The target was a DUF3906 domain-containing protein from Bacillales, a small domain whose family name simply marks its function as unknown. The binder was a nanobody, a single antibody domain that reaches its target mainly through three loops, CDR1, CDR2 and CDR3. Residues were numbered sequentially along each chain, not by an antibody scheme.

Target sequence: MAFLYRFEVCLEEKDVIAVITAANDEEAFQHLDVELEKFYLQLPKIVDVTLREKKRIGKNAGFILDDDERGW

Starting nanobody: QVQLQESGGGLVMTGGSLRLSCAVSGRTDNVYRLAWFRQAPGKEREFVSGMRVNNGVKYSADSVKDRFTISRDKTKNTVYLQMNSLKPEDTAVYYCAAFAALSGSYYSGLGFLTYWGQGTQVTVSS

This is the structural model for those sequences.
Amino acid sequence: MAFLYRFEVCLEEKDVIAVITAANDEEAFQHLDVELEKFYLQLPKIVDVTLREKKRIGKNAGFILDDDERGW
Amino acid sequence: QVQLQESGGGLVMTGGSLRLSCAVSGRTDNVYRLAWFRQAPGKEREFVSGMRVNNGVKYSADSVKDRFTISRDKTKNTVYLQMNSLKPEDTAVYYCAAFAALSGSYYSGLGFLTYWGQGTQVTVSS
Repeated sequence: MAFLYRFEVCLEEKDVIAVITAANDEEAFQHLDVELEKFYLQLPKIVDVTLREKKRIGKNAGFILDDDERGW
Repeated sequence: QVQLQESGGGLVMTGGSLRLSCAVSGRTDNVYRLAWFRQAPGKEREFVSGMRVNNGVKYSADSVKDRFTISRDKTKNTVYLQMNSLKPEDTAVYYCAAFAALSGSYYSGLGFLTYWGQGTQVTVSS
């Protein structure tokens, strides 16, 4: 059984969104670390991480990310 | 090889506060993350809050962000969960968890062990 995770990662200069597949929460956190290190040449300091959403992977799972939801 | 014992659960009114404690003992040198999970009746156990041991970076579930704070006292080997602004939906058994790396490789799911406490009941009433 696998899950789709959406994390908000707060870095010193900006926030980023990470979408991760994993079998459980701890594997998701570990894979998040792997993906961040792969994406950045020098990983910025992480301020905090929020697990925003977790969904079971069945047929056709996904998230909608809407830039305009910041209240404008 | 890691033992976890939770305490501090109980009955509290909506809007109230409660602090959970988790005594951590045994072989803790490979523990890289400490966390709290909870399980309400009829629901799956869910992540609440956690921290990395080496640098203190904190992780939170969205539903408790800004209300619950994880902290650690290294001298007492104790992990805390400060719960503020409690709601009836926070009612659950709360579990302390420790994640220990095997052979120094922790970025793979194959490289860790999970240890659980027995849980402490938190009940939030109106």

The modelled site had two parts. One was a target helix rich in acidic residues, including Glu26, Glu27 and Asp33, with the aromatic Phe29 and the polar Gln30 among them. The other was a neighbouring strand running from Val47 to Arg52, with Ile46 just before it. In the starting model, the nanobody's CDR1 and CDR3 lay mostly against the helix. Its CDR2 and the framework just after it ran along the strand, where Lys58, Ser60 and Asp62 made backbone hydrogen bonds to the target's Val49 and Leu51. Charged pairs framed the site: binder Arg52 with target Asp33, binder Glu44 with target Arg56, binder Asp62 with target Arg52, and binder Lys65 with target Asp48.

All structures and binding effects described here were computed, not measured, so each should be read as a prediction. The starting nanobody served as the first template, and a variant replaced it only if it ranked better.

The first variant carried p.Tyr106Asp, in CDR3. Its predicted binding was essentially unchanged, and the template stayed as it was. Tyr106 had made only a marginal contact with the target's Gln30, and Asp106 made no lasting one. Since the tyrosine had contributed little in this model, there was probably little to lose.

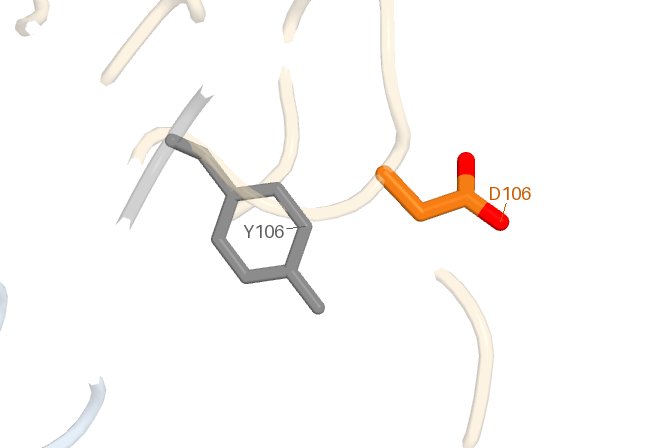
Close-up of p.Tyr106Asp, with the old side chain in gray and the new one in orange; no target residue lies close enough to be drawn. Each close-up shows one of several predicted models, with close polar atoms joined by dashes; the text counts only contacts that most of the models share.

The second variant tested p.Phe99Ile, also in CDR3. It ranked far worse than the template and was set aside. Phe99 had rested against target Glu26, whereas the model of the isoleucine variant did not settle on a reliable placement, so its contacts cannot be read. Isoleucine is greasy but has no aromatic ring, and that loss may have mattered.

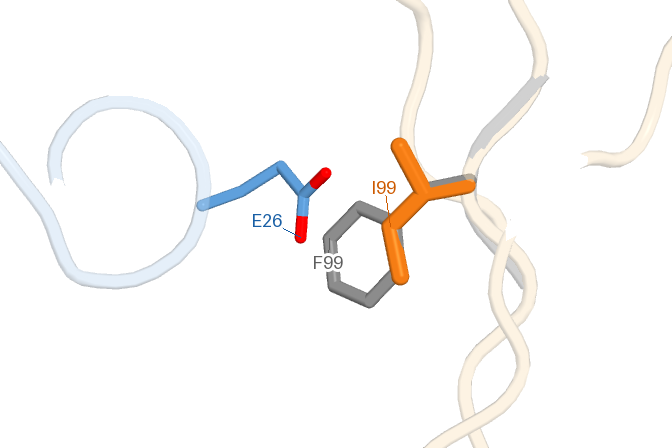
Close-up of p.Phe99Ile, with the variant laid onto the earlier design's pose near the target's Glu26.

At the same position, the next substitution was p.Phe99Leu. This variant, too, was predicted to bind far more weakly, and the template was kept. Again the model gave no dependable placement to compare with the old contact on Glu26. Leucine, like isoleucine, is hydrophobic without being aromatic, so the same tentative explanation fits both.

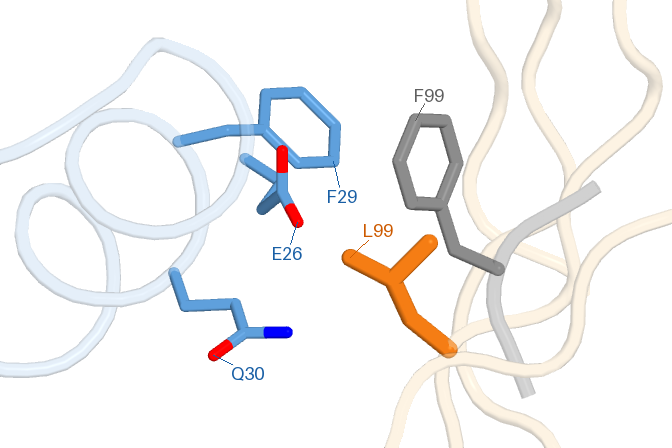
Close-up of p.Phe99Leu, with the target's Glu26, Phe29 and Gln30 drawn.

Attention then moved to CDR1 with p.Arg33Met. The variant ranked better and became the new template. Arg33 had only grazed the target's Phe29, Gln30 and Asp33, without a salt bridge to that aspartate. Met33 instead lay firmly against Phe29, a contact between two nonpolar side chains that plausibly suited the spot better. Elsewhere, binder Phe99 now also reached Phe29, and Thr114 gained a hydrogen bond to Glu26.

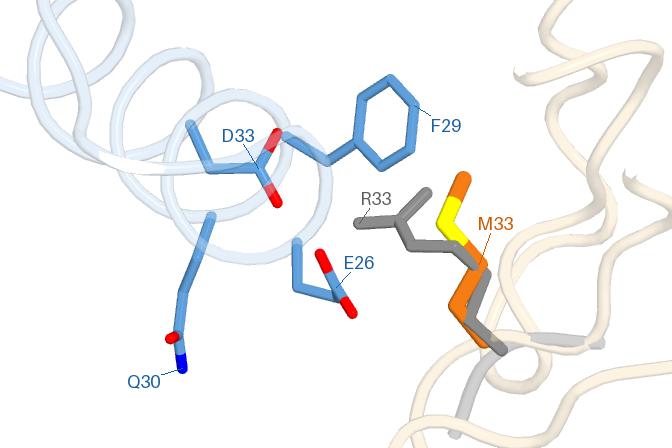
Close-up of p.Arg33Met, with the target's Glu26, Phe29, Gln30 and Asp33 drawn.

With Met33 in place, p.Tyr59Arg was tried in CDR2. Predicted binding was greatly reduced, and the substitution was not carried forward. Tyr59 had packed against Phe29 on the target's helix and Val49 on its strand, bridging the two parts of the site. No trustworthy placement emerged for the arginine variant. A charged side chain is a poor match for two nonpolar neighbours, which may be why.

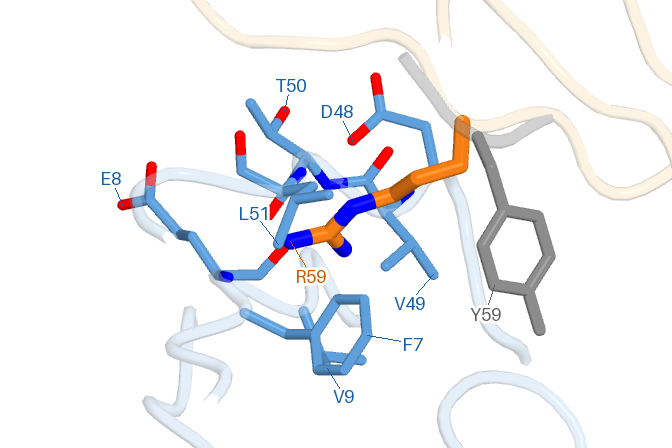
Close-up of p.Tyr59Arg, with the variant laid onto the earlier design's pose and the target's Phe7, Glu8, Val9, Asp48, Val49, Thr50 and Leu51 drawn.

A hydrophobic replacement followed at the same position, p.Tyr59Leu. It ranked worse, though not as drastically as the arginine, and the template stood. Leu59 still touched both Phe29 and Val49, so the list of contacts does not account for the drop. One possibility is that leucine, without a ring or hydroxyl, filled the space less well.

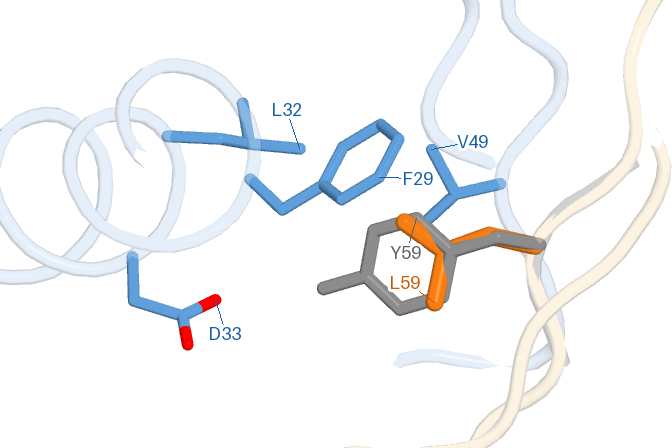
Close-up of p.Tyr59Leu, with the target's Phe29, Leu32, Asp33 and Val49 drawn.

Also in CDR2, p.Val57Met exchanged a compact side chain for a longer, more flexible one. The variant was predicted to bind more weakly than the template, which was retained. Both Val57 and Met57 packed against target Ile46, and both are nonpolar. The contacts therefore offer no clear reason, although the added length may have fitted poorly.

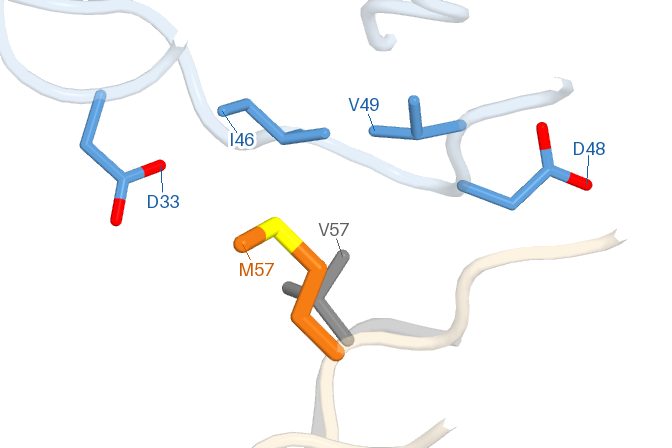
Close-up of p.Val57Met, with the target's Ile46, Asp48, Val49 and Asp33 drawn.

In CDR3, p.Phe112Trp swapped one aromatic residue for a larger one. Predicted binding was about the same, so the template did not change. Phe112 had lain against the target's Glu26 and Glu27; Trp112 kept Glu26 but exchanged Glu27 for Gln30. One contact seems to have roughly replaced the other.

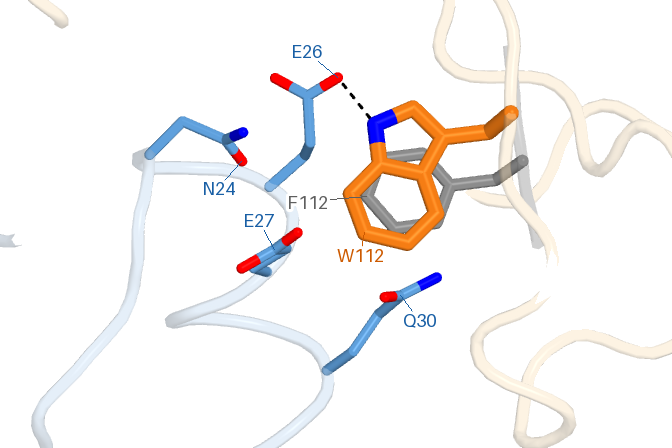
Close-up of p.Phe112Trp, with the target's Asn24, Glu26, Glu27 and Gln30 drawn.

Position 59 came up again with p.Tyr59Val, a still smaller hydrophobic side chain. This variant ranked far worse, and Tyr59 remained in the template. As with leucine, the contacts with Phe29 and Val49 were still present, so a contact list alone misses what was lost. The small size of valine is a reasonable suspect.

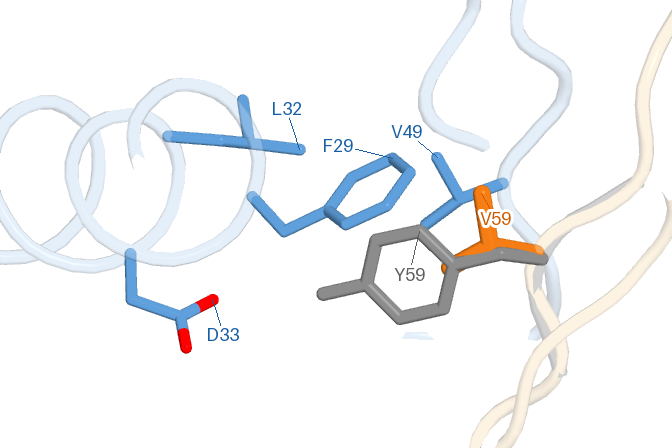
Close-up of p.Tyr59Val, with the target's Phe29, Leu32, Asp33 and Val49 drawn.

Next, p.Phe112Leu put a non-aromatic hydrophobic residue in CDR3. Its predicted binding was stronger, and it became the template, now carrying Met33 and Leu112. Phe112 had packed on Glu26 and Glu27, while Leu112 packed on Glu27 and Gln30. The number of neighbours did not grow, so the gain is not obvious from them; perhaps the smaller side chain simply fitted this polar surface more comfortably.

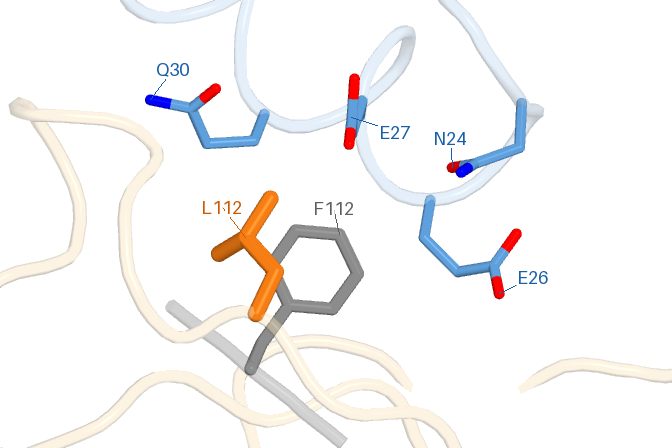
Close-up of p.Phe112Leu, with the target's Asn24, Glu26, Glu27 and Gln30 drawn.

Back in CDR1, p.Met33Ser replaced the methionine with a small polar residue. The result was a far worse rank, and Met33 stayed. Ser33 still touched Phe29, but it offered much less nonpolar surface, a likely weakness. The surroundings shifted as well: the salt bridge between binder Glu44 and target Arg56 disappeared, as did binder Arg52's hydrogen bond to the backbone of Phe29 and a backbone hydrogen bond from Tyr106 to Gln30. New contacts from binder Phe37 and Phe47 to target Asp25 did not make up for this in the prediction.

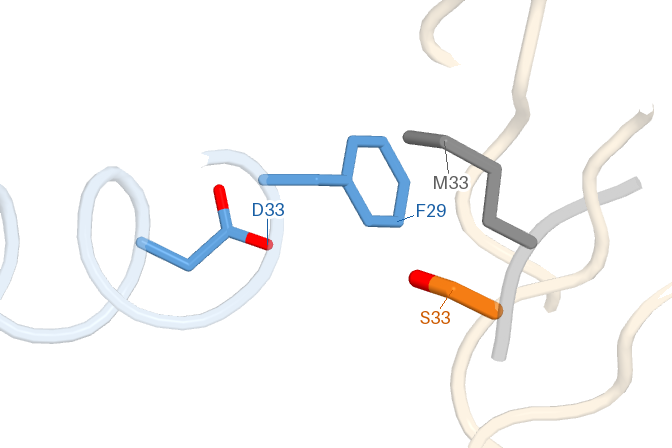
Close-up of p.Met33Ser, with the target's Phe29 and Asp33 drawn.

The substitution p.Leu112His then tested a polar ring at position 112. The variant ranked worse, leaving the template as it was. His112 kept the contact with Glu27 but lost the one with Gln30, and binder Tyr106 no longer packed on Asp33. Exchanging a hydrophobic side chain for a polar one may have cost some of the packing here.

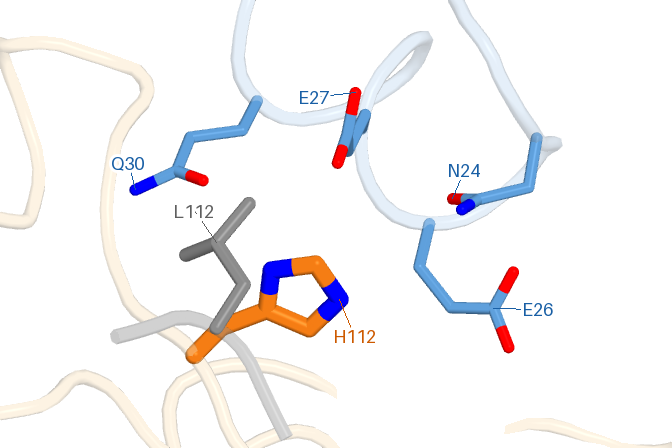
Close-up of p.Leu112His, with the target's Asn24, Glu26, Glu27 and Gln30 drawn.

In CDR1, p.Tyr32Gln removed an aromatic ring while keeping a polar side chain. Predicted binding was reduced, and the template was not updated. The side chain of Tyr32 had made a hydrogen bond to the backbone of target Glu26, whereas Gln32 held no lasting contact. Nearby, Leu112 moved its packing from Glu27 to Glu26. The lost anchor at position 32 is the simplest explanation.

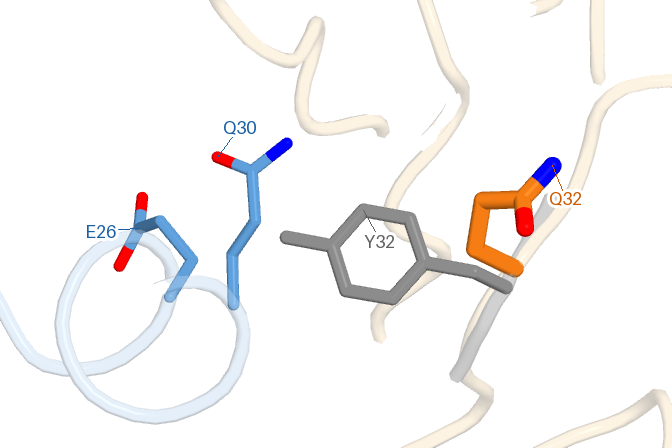
Close-up of p.Tyr32Gln, with the target's Glu26 and Gln30 drawn.

The same residue was then changed to a larger aromatic one, p.Tyr32Trp. This variant was predicted to bind more tightly and became the template, joining Met33 and Leu112. The tyrosine's hydrogen bond to the Glu26 backbone was gone, but Trp32 packed across Glu26, Phe29 and Gln30. The backbones of Ala100 and Leu113 also gained hydrogen bonds to Glu26, and Leu112 now touched that residue. Tryptophan's broad aromatic surface probably helped.

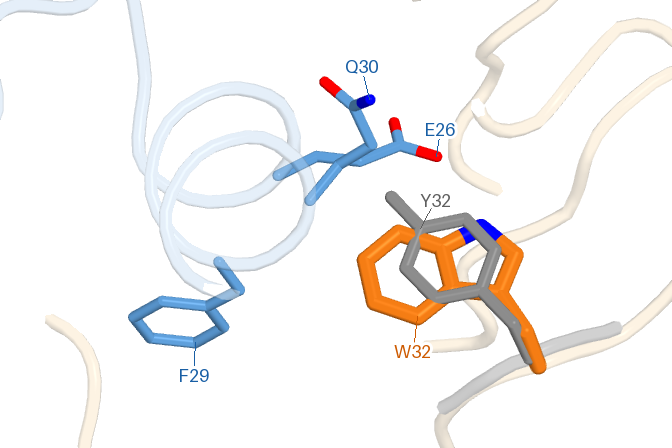
Close-up of p.Tyr32Trp, with the target's Glu26, Phe29 and Gln30 drawn.

Against this template, p.Phe99Val shortened the CDR3 side chain. It ranked worse, and Phe99 was kept. Phe99 had packed on both Glu26 and Phe29, but Val99 reached only Glu26. Trp32 stopped packing on Glu26, and two hydrogen bonds went missing: binder Arg52's to the Phe29 backbone and the Ala100 backbone's to Glu26. Valine was probably too small to hold the Phe29 side of the contact.

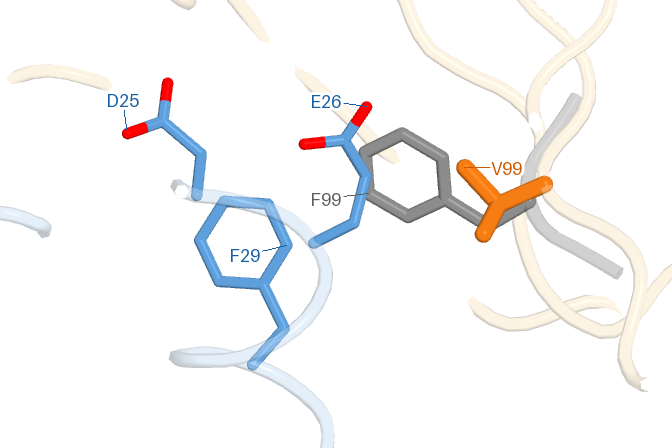
Close-up of p.Phe99Val, with the target's Asp25, Glu26 and Phe29 drawn.

The substitution p.Phe99Leu was now repeated in the changed background. This time predicted binding was about level with the template, which was left unchanged. Leu99 packed on both Glu26 and Phe29, as Phe99 had. Contacts from Trp32, Ala100 and Leu112 to Glu26 were lost, while the Tyr107 backbone gained a hydrogen bond to Gln30. Leucine was evidently large enough to keep both neighbours in this model.

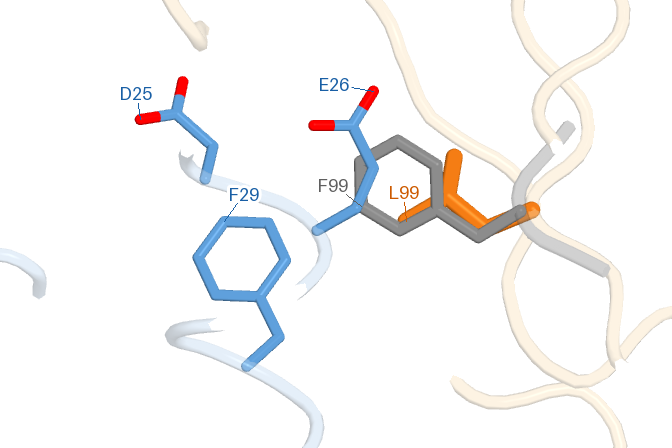
Close-up of p.Phe99Leu in the later template, with the target's Asp25, Glu26 and Phe29 drawn.

In CDR2, p.Val57Phe placed a bulky aromatic side chain opposite Ile46. The variant was predicted to bind far more weakly, so Val57 was retained. Phe57 still packed on Ile46 and even added target Lys45, so the contacts do not explain the fall. Excess bulk is a plausible cause, in keeping with the poorer result for methionine.

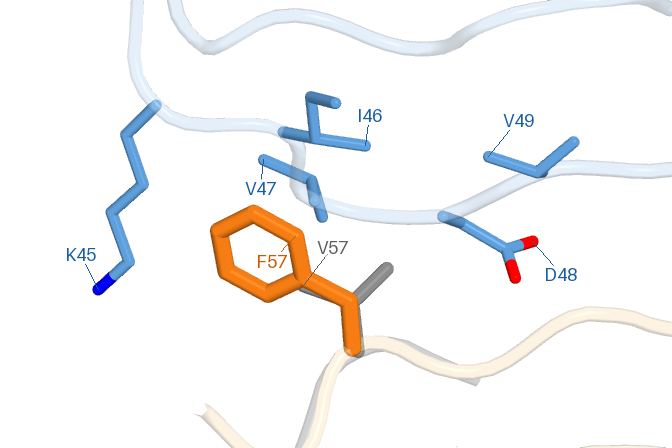
Close-up of p.Val57Phe, with the target's Lys45, Ile46, Val47, Asp48 and Val49 drawn.

That was the last variant, and the template holding Trp32, Met33 and Leu112 finished as the best design. It ranked far better than the starting nanobody, though whether it truly binds remains unknown.

Final nanobody: QVQLQESGGGLVMTGGSLRLSCAVSGRTDNVWMLAWFRQAPGKEREFVSGMRVNNGVKYSADSVKDRFTISRDKTKNTVYLQMNSLKPEDTAVYYCAAFAALSGSYYSGLGLLTYWGQGTQVTVSS

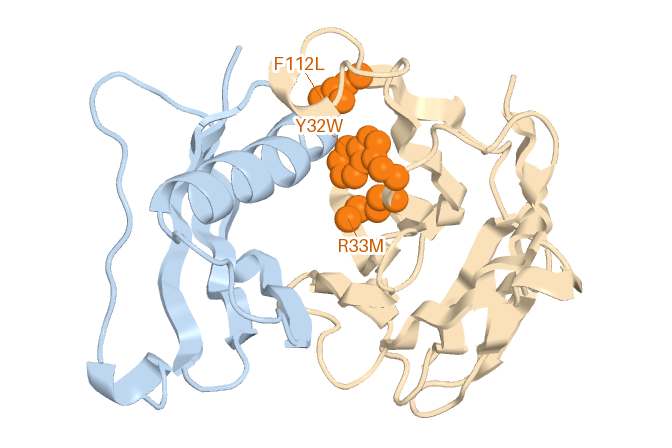
The whole final complex, with the target in pale blue, the binder in pale orange and the side chains that differ from the start shown as orange spheres.

Taken together, the predictions favor a binder that covers the target's Phe29 with nonpolar and aromatic side chains while CDR2 stays aligned with the strand. At position 32, a large aromatic residue is favored: tryptophan ranked above tyrosine, and glutamine fell below it. Position 33 calls for a nonpolar side chain such as methionine, which beat both arginine and serine. Position 59 is best left as tyrosine, since arginine, leucine and valine all ranked worse, and position 57 as compact valine, since methionine and phenylalanine did too.

In CDR3, leucine is the preferred choice at 112, ahead of phenylalanine and histidine; tryptophan only matched phenylalanine. Phenylalanine remains the safe choice at 99. Leucine there was far worse in the starting nanobody but equivalent later, after three other substitutions had accumulated, and which of them made the difference was not isolated. Tyr106 looked dispensable at first, but it touched Gln30 and Asp33 in the final model and was not retested there.

The charged pairs to Asp33, Asp48, Arg52 and Arg56 on the target, and the backbone bonds to Val49 and Leu51, appear in the final model. None was tested directly, so keeping them is a cautious default. What the predictions advise against is a small or polar residue at 33, loss of the aromatic ring at 32 or 59, and extra bulk at 57. They also show that keeping a contact is not enough: several variants touched the same target residues as the template and still ranked worse.